# Residue replacements in a minibinder against Anapc10

A phenylalanine ends the chain of Anapc10 from Apansporoblastina, and it shares a surface with the protein's first strand and a leucine-rich helical segment. That surface is the target of the 71-residue minibinder described here.

Target sequence: MIEFQLSSSKRGYGLKELLLEDLKEYWSSDAVLPHRITILFNKKEFIYSIELYLSFSKDESYTPENVNWYFNGVERSVNLTEPEGWTAFMICDKTAKIDLVITGNHTDGKDSHVRNLRIKKSPEEIFYF

Starting binder sequence: MRRVLLKVALEYTDRNGEFWLIAFPIEAEEEELERALRRAREIAREIIERIRERFGEGVKVELHLRRVDLN

Predicted complex (target, then binder):
């Protein structure tokens, strides 16, 4: 059992849209930066990576650029350059909680779009939920 | 026999205005799908009761059920 939580969401562009396997759908935040996705597992799980589907070609200024993520007291960060496709945020640890925080978008955009999320147990194995 | 994955999701907004989704799968053989659906609804009902105990009886919870074939 997994619990997902968003810091904000535009009506009709929320968790259901984020977790659908339809890349035409997306989550859109509806607040000022930063934006957050929280993932909670009912017990500690070995997680290889969290992956977000991002599309600079479609989302332009809504595309995340600066992302921090947190697990087990560890903080990691990345600056993305016009991402197009599945973007991996590495965990490689047992954890019960992961926070992904978008701290900035391309071209100073305010709200963020994320078209899908998946969880990997290994380089080739998806965590089904 | 073909196996299927029943994806169950419960979606609600808490009293602070934050958006939540609880997800769990039920794996079953296709011929047992109706039994799996009944189990999903029973588990969902229990979770909804716990959500309402913590956040109040007025919390609206949406149930989503989706079938995925596993081959």
């Amino acid at each position: 059992m997994i619990e997902f939580q968003l810091s904000s969401s535009k009506r009709g562009y929320g968790l259901k849209e984020l977790l659908l396997e339809d890349l035409k759908e997306y989550w859109s935040s509806d607040a000022v930066l930063p934006h957050r996705i929280t993932i909670l597992f009912n017990k500690k799980e070995f997680i290889y990576s969290i992956e977000l589907y991002l599309s600079f070609s479609k989302d332009e200024s809504y595309t995340p650029e600066n992302v921090n993520w947190y697990f087990n007291g560890v903080e990691r960060s990345v600056n993305l350059t016009e991402p197009e496709g599945w973007t991996a945020f590495m965990i490689c640890d047992k954890t019960a909680k992961i926070d992904l925080v978008i701290t900035g978008n391309h071209t100073d955009g305010k709200d963020s779009h994320v078209r899908n999320l998946r969880i990997k147990k290994s380089p080739e194995e998806i965590f089904y939920f | 026999m073909r196996r299927v994955l029943l994806k169950v999701a419960l979606e609600y907004t808490d009293r602070n205005g934050e958006f939540w989704l609880i997800a769990f799968p039920i794996e079953a053989e296709e011929e047992e799908l109706e039994r799996a659906l009944r189990r999903a609804r029973e588990i969902a009902r229990e979770i909804i009761e716990r959500i309402r105990e913590r956040f109040g009886e007025g919390v609206k919870v949406e149930l989503h059920l989706r079938r995925v074939d596993l081959n």

All structures and binding effects are computed estimates that would need to be confirmed by experiment. In the starting model, the binder's second strand pairs with the target's first through backbone hydrogen bonds to target Ile2, Phe4 and Leu6. Every replacement is in the binder, and each mutant is compared with the template, the best design up to that point.

## Beside the target's C-terminus

Leu5→Thr alters a residue in the binder's first strand that packs against target Tyr128. If it is introduced, binding is predicted to be impaired. Threonine makes no steady contact with the target, probably because it is too short to reach the ring.

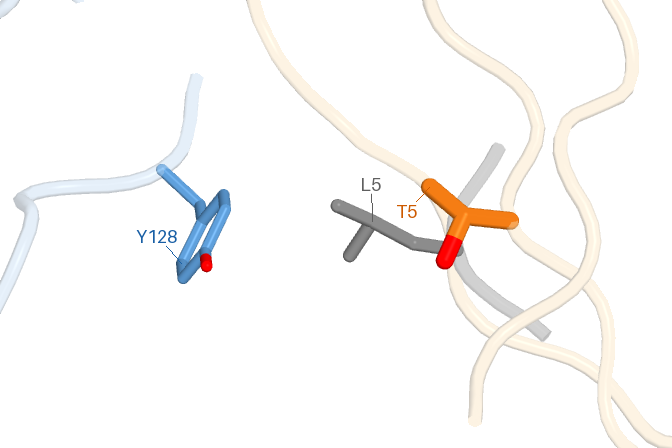
Binder Leu5→Thr near target Tyr128, with the old side chain in gray, the new one in orange and the target in blue. Only one of the repeated predictions is pictured each time, with dashes for its possible hydrogen bonds; a bond that most other predictions lack is treated as absent in the text.

Ala23→Arg changes a second-strand residue that forms a backbone hydrogen bond with target Ile2 and rests against target Phe129. Predicted binding deteriorates sharply, and the binder can no longer be placed reliably on the target. A charged group is presumably hard to accommodate in these nonpolar surroundings.

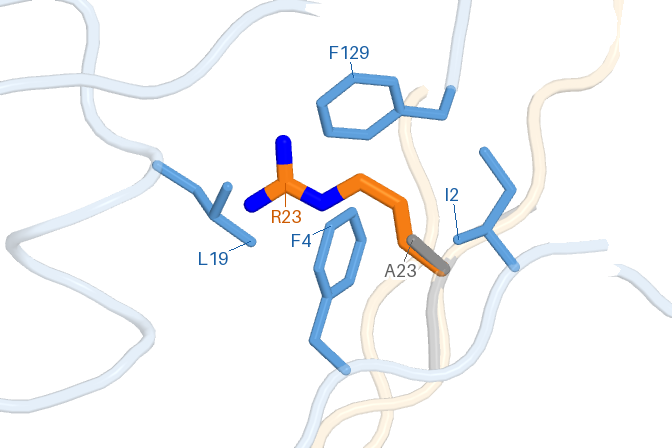
Ala23→Arg with target Ile2, Phe4, Leu19 and Phe129.

Leu5→Phe puts an aromatic ring in place of the leucine that touches target Tyr128. The replacement is predicted to be neutral for binding, so leucine stays. Phenylalanine keeps the contact, and binder Arg66 gains a hydrogen bond to the backbone of target Leu20. Either large nonpolar side chain appears adequate.

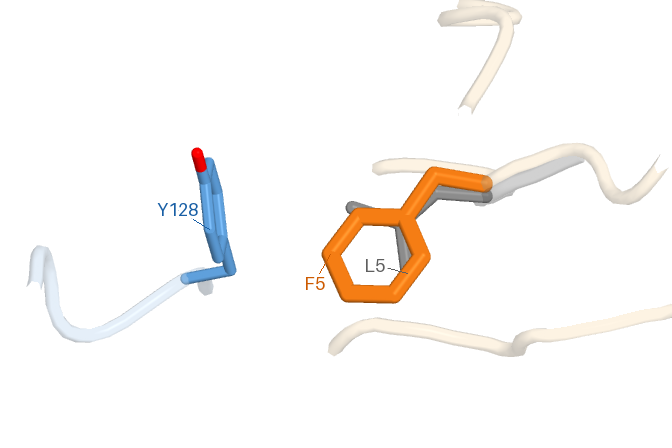
Leu5→Phe with target Tyr128.

## The paired strands and adjoining helix

Trp20→Arg replaces a second-strand residue that packs against target Gln5 and Leu40. For this mutant, the modelled association is favored over that of the template, and Arg20 is carried forward. Arginine gives up the Leu40 contact but still lies along Gln5 and forms a salt bridge with target Glu3. Binder Tyr12 gains a hydrogen bond to Glu3, while binder Glu18 trades its Gln5 contacts for a salt bridge with target Arg36. This largely polar patch seems to suit a complementary charge better than an aromatic ring.

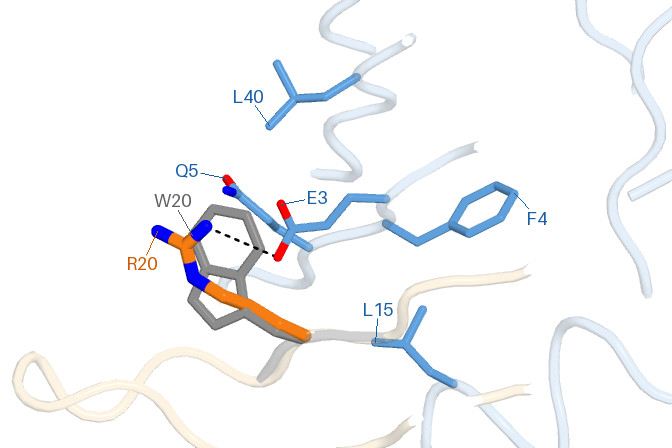
Trp20→Arg with target Glu3, Phe4, Gln5, Leu15 and Leu40.

Glu11→Gln and Arg66→Lys are made together. Binder Glu11, in the first strand, only grazes target Leu15 and Lys16, and binder Arg66, in the third, packs against target Leu20. The mutant's computed binding is judged worse than the template's. Gln11 hydrogen-bonds to the backbone of Lys16, but Lys66 has no steady contact. Removing a negative charge near Lys16 or losing the Leu20 contact could be responsible, and this mutant cannot separate the two.

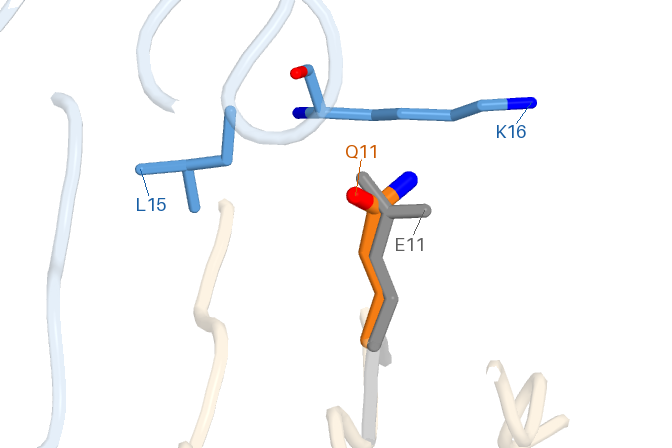
Glu11→Gln with target Leu15 and Lys16.

Ile22→Val shortens a second-strand side chain that lies against target Met1 and Glu3. It is predicted to preserve affinity, and the template is unchanged. Valine keeps both contacts and is likewise a β-branched residue suited to strands, so the extra carbon of isoleucine seems dispensable.

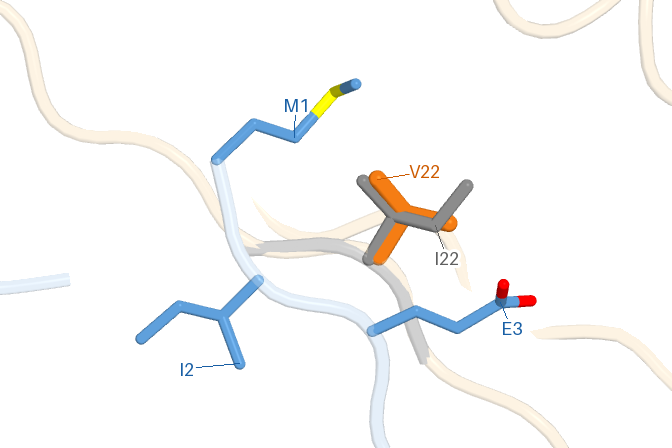
Ile22→Val with target Met1, Ile2 and Glu3.

Phe19→Pro affects a second-strand residue that forms a backbone hydrogen bond with target Leu6 and packs against target Ser8 and Ser9. If it is introduced, binding is predicted to improve greatly, and this mutant becomes the template. Proline retains the backbone bond, which it can do only through its carbonyl, and packs against Leu6 and Ser8. Binder Asp14 and Glu18 gain hydrogen bonds to target Gln5, and Glu18 also meets target Ser7. The compact, rigid ring may fit the serine loop better and hold the neighboring polar groups in position.

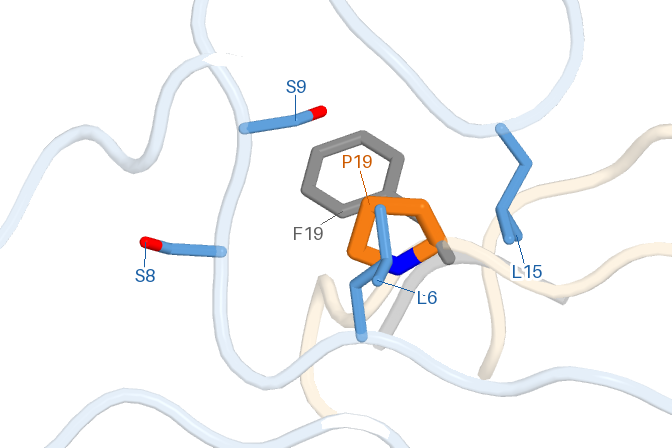
Phe19→Pro with target Leu6, Ser8, Ser9 and Leu15.

Leu21→Met changes the central residue of the strand pairing, which is backbone-bonded to target Phe4 and packs against target Leu15 and Leu19. Predicted binding remains comparable, and leucine is retained. Methionine keeps the backbone bond and Leu15 but touches Lys16 instead of Leu19. Binder His64 loses its contact with target Lys16, and binder Arg66 loses those with target Leu20 and Glu21. A flexible nonpolar chain apparently covers the helix well enough despite these shifts.

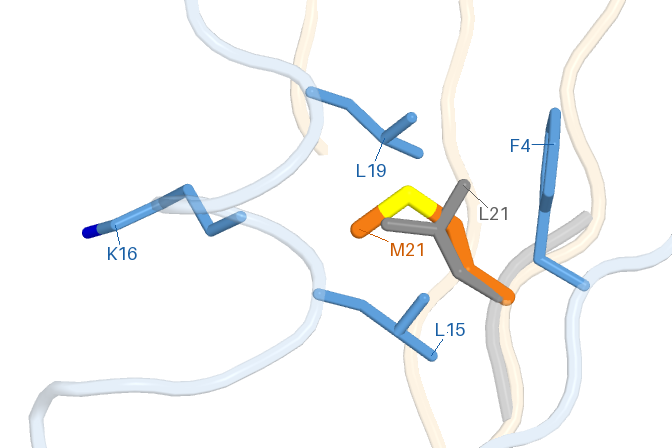
Leu21→Met with target Phe4, Leu15, Lys16 and Leu19.

## The nonpolar face and its rim

Ala9→Gly, in the first strand, and Glu27→Phe, in the second, replace two residues with no steady target contact. Together they are predicted to stabilize binding, and both enter the template. Phe27 packs against target Tyr128, while Gly9 just brushes target Leu20. Binder Lys7 leaves its salt bridge with target Glu21 to hydrogen-bond to the backbone of target Leu19 and pack against Leu20, which binder Arg66 releases. Binder Ala23 also reaches target Phe4. Both the aromatic contact and the room left by glycine could contribute, but neither replacement is tested alone.

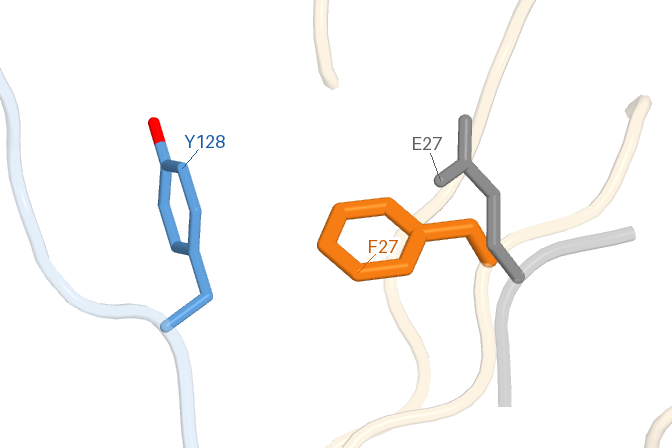
Glu27→Phe with target Tyr128.

Ala23→Gly removes a methyl group that now touches target Phe4 and Phe129. The modelled association is on par with that of the template, which keeps alanine. Both packing contacts disappear while the backbone bond to target Ile2 remains, suggesting that the methyl group contributes little.

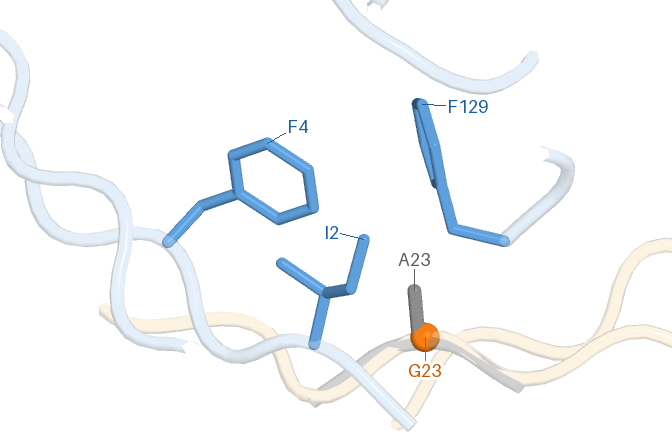
Ala23→Gly with target Ile2, Phe4 and Phe129.

Leu21→Met is next combined with Arg66→Lys. In the template, binder Leu21 packs against target Leu15 and Leu19, and binder Arg66 bonds to the backbone of target Leu20 and pairs with target Glu21. Computed binding is judged equivalent, and neither replacement is kept. Met21 touches Leu15, Lys16 and Leu20, while Lys66 keeps only the salt bridge. Each preserves the character of the old residue, which probably explains the tolerance.

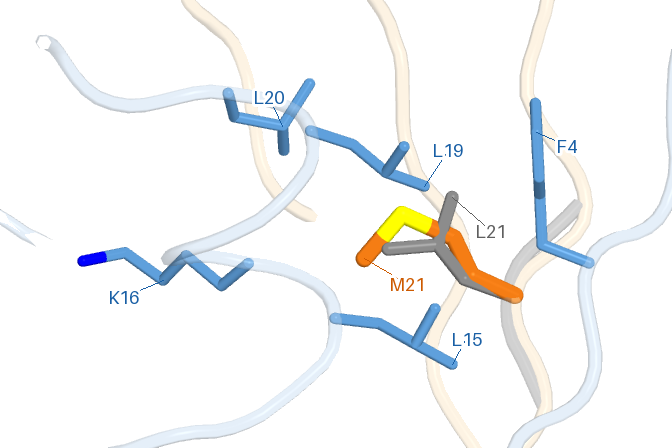
Leu21→Met with target Phe4, Leu15, Lys16, Leu19 and Leu20.

Ile22→Val is tested on the current template, where the isoleucine still contacts target Met1 and Glu3. Affinity is again predicted to be preserved, and isoleucine stays. Valine holds both contacts. Binder Lys7 returns from target Leu19 and Leu20 to Glu21, and binder Arg66 takes over from His64 against Leu20, so these rim contacts appear interchangeable.

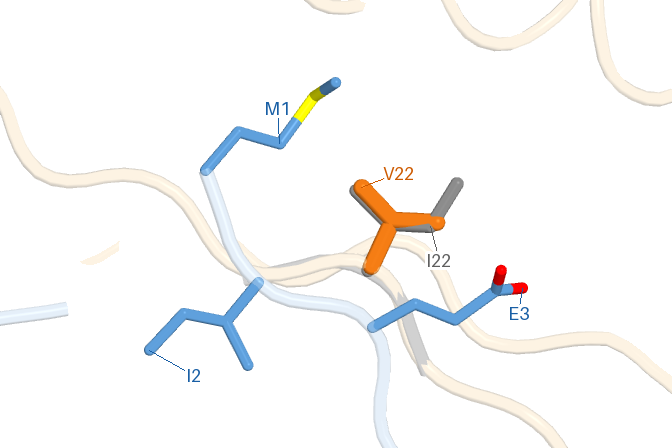
Ile22→Val with target Met1, Ile2 and Glu3.

Arg50→Gln removes a charge from the binder's helix, at a residue that makes only glancing contact with target Met1. If it is introduced, no appreciable change in binding is expected, and it is not adopted. Glutamine makes no steady contact, consistent with a position at the margin of the interface.

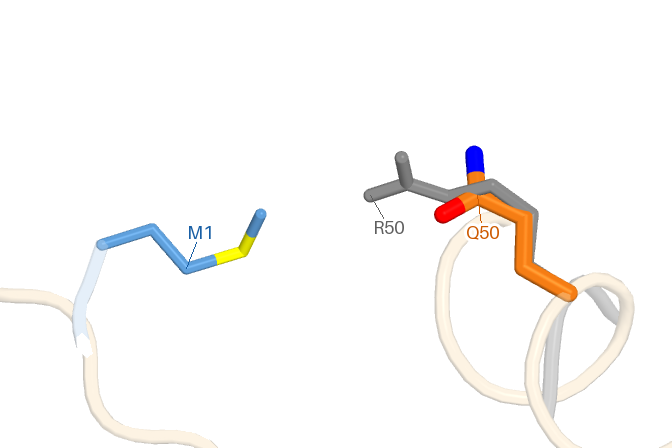
Arg50→Gln with target Met1.

Arg66→Lys is now made alone, replacing the residue that bonds to the backbone of target Leu20 and pairs with target Glu21. Predicted binding remains comparable, and arginine stays. Lysine loses the backbone bond but keeps the salt bridge, so either positive charge seems sufficient. This casts some suspicion on Glu11→Gln in the earlier double mutant, although the template differed and Lys66 made no salt bridge there.

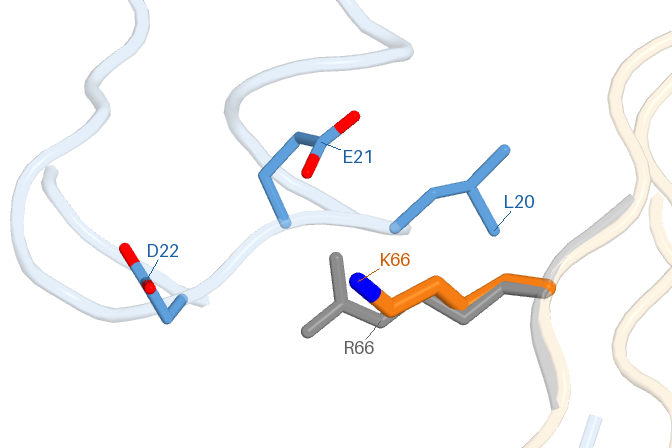
Arg66→Lys with target Leu20, Glu21 and Asp22.

## Along the binder's second strand

Leu21→Ala truncates the side chain that packs against target Leu15 and Leu19. The replacement is predicted to destabilize binding. Alanine keeps the backbone bond to target Phe4 and touches Leu15, but not Leu19. Binder Lys7 shifts from target Leu19 and Leu20 to Glu21, and binder Ala23 loses Phe4. New contacts from binder Glu11 to target Leu15 and Lys16 do not appear to make up for the missing nonpolar bulk.

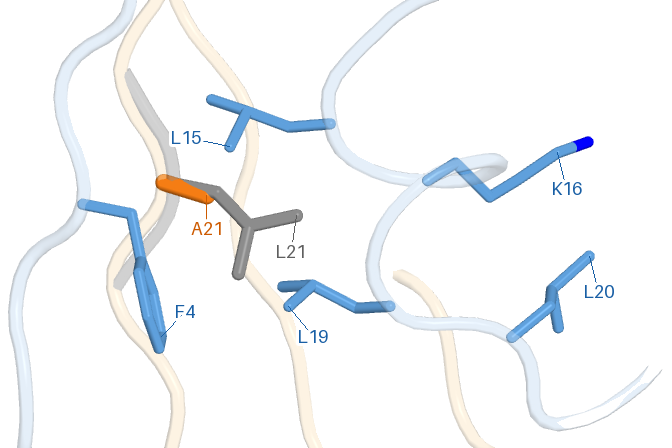
Leu21→Ala with target Phe4, Leu15, Lys16, Leu19 and Leu20.

Leu21→Met is made alone on this template, again replacing the leucine that meets target Leu15 and Leu19. The modelled association is on par with the template's, and leucine remains. Methionine keeps the backbone bond and spans target Leu15, Lys16 and Leu20. Nonpolar volume seems to matter more here than exact shape.

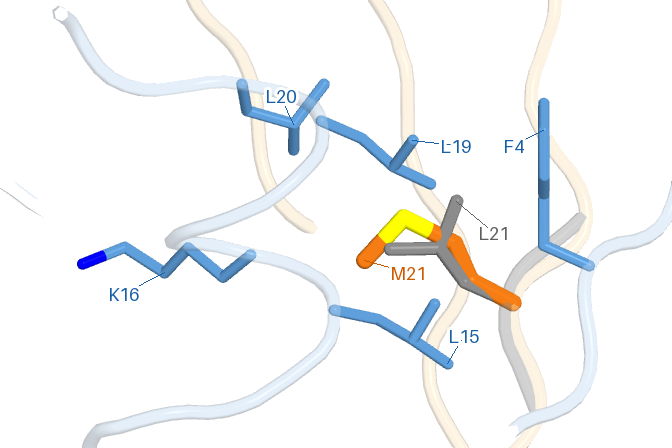
Leu21→Met with target Phe4, Leu15, Lys16, Leu19 and Leu20.

Leu21→Ser places a hydroxyl group at the same position beside target Leu15 and Leu19. Computed binding is judged far worse than the template's. Serine retains the backbone bond and the Leu15 contact but loses Leu19. Binder Lys7 and His64 both leave target Leu20, while binder Glu11 gains contacts with target Lys16. Serine probably adds the cost of burying a polar group to the loss of bulk seen with alanine.

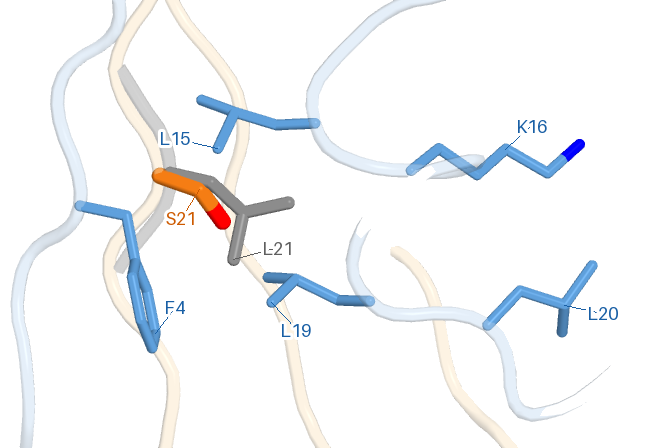
Leu21→Ser with target Phe4, Leu15, Lys16, Leu19 and Leu20.

Ala23→Met lengthens the side chain that touches target Phe4 and Phe129. It is predicted to preserve affinity, and alanine stays. Methionine keeps the existing contacts and extends to target Leu19 and Leu20, and why this added packing brings no gain is unclear. The room for a long side chain suggests that arginine's difficulty here lay in its charge, though that was on an earlier template.

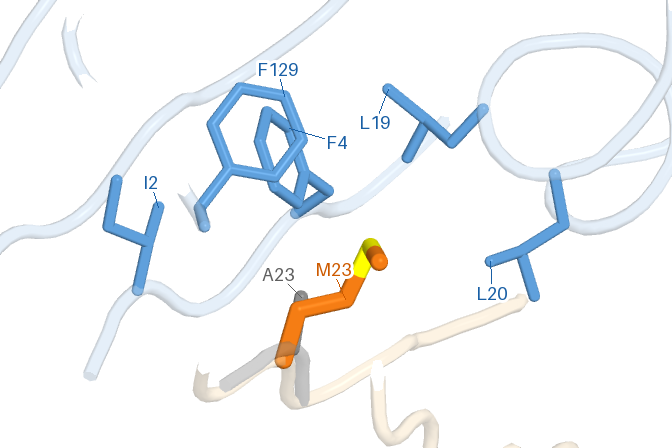
Ala23→Met with target Ile2, Phe4, Leu19, Leu20 and Phe129.

Glu18→Thr and Ala23→Asn are made together. Binder Glu18 hydrogen-bonds to target Gln5, packs against Ser7 and pairs with Arg36, while binder Ala23 touches target Phe4 and Phe129. If both are introduced, binding is predicted to be severely impaired. Thr18 only skims target Gln5 and Leu6, and binder Asp14 also loses its bond to Gln5. Asn23 keeps the Ile2 bond and adds one to the backbone of Phe129, but loses Phe4, and binder Lys7 leaves target Leu19 and Leu20. The broken polar network, the amide in a nonpolar site, or both may be responsible.

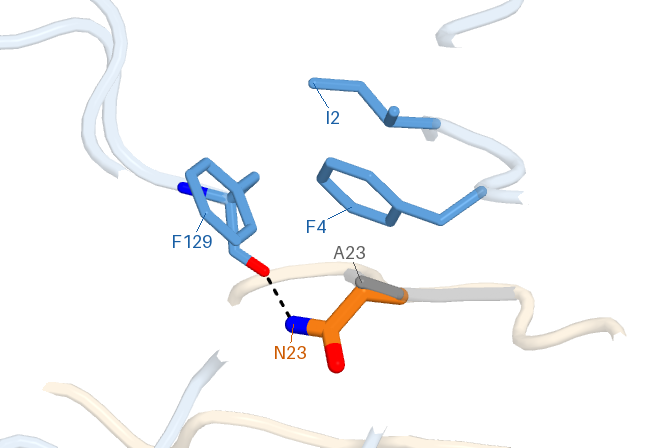
Ala23→Asn with target Ile2, Phe4 and Phe129.

## The final design and the target's preferences

The best design carries Ala9→Gly, Phe19→Pro, Trp20→Arg and Glu27→Phe. It is predicted to bind far better than the starting design, with a confidently modelled interface.

Final binder sequence: MRRVLLKVGLEYTDRNGEPRLIAFPIFAEEEELERALRRAREIAREIIERIRERFGEGVKVELHLRRVDLN

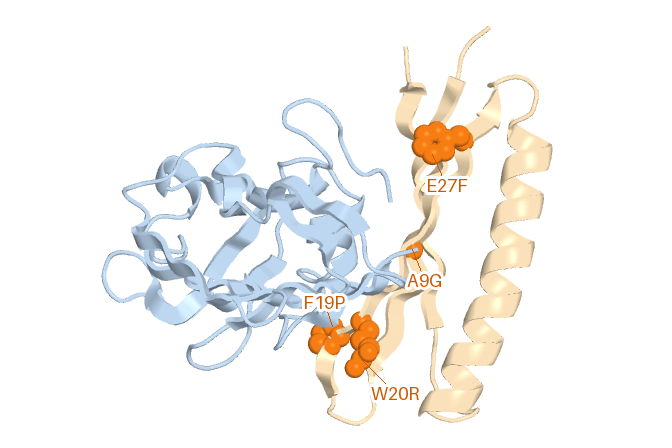
The whole final complex, with the target in pale blue, the binder in pale orange and the side chains that differ from the start as orange spheres.

The predictions favor a binder strand that pairs with target Leu6, Phe4 and Ile2 through positions 19, 21 and 23. At binder position 19, beside the serine loop, they strongly prefer proline to phenylalanine. Position 21 needs a sizeable nonpolar side chain, leucine or methionine, against the helical segment around target Leu15. Position 23 accepts glycine, alanine or methionine. Target Tyr128 is served by leucine or phenylalanine at binder position 5, and by Phe27, whose benefit is seen only together with Gly9.

On the polar side of the pairing, the favored design sets Arg20 against target Glu3 and Glu18 against target Gln5 and Arg36, supported by binder Tyr12 and Asp14. Isoleucine or valine at position 22, arginine or glutamine at 50, and arginine or lysine at 66 serve about equally in the final template.

The predictions disfavor threonine at binder position 5, alanine and especially serine at 21, and arginine at 23. They also disfavor Glu11→Gln with Arg66→Lys, and Glu18→Thr with Ala23→Asn, as pairs. Overall, they favor nonpolar side chains facing the target's leucines and aromatic rings, with complementary charges around that face.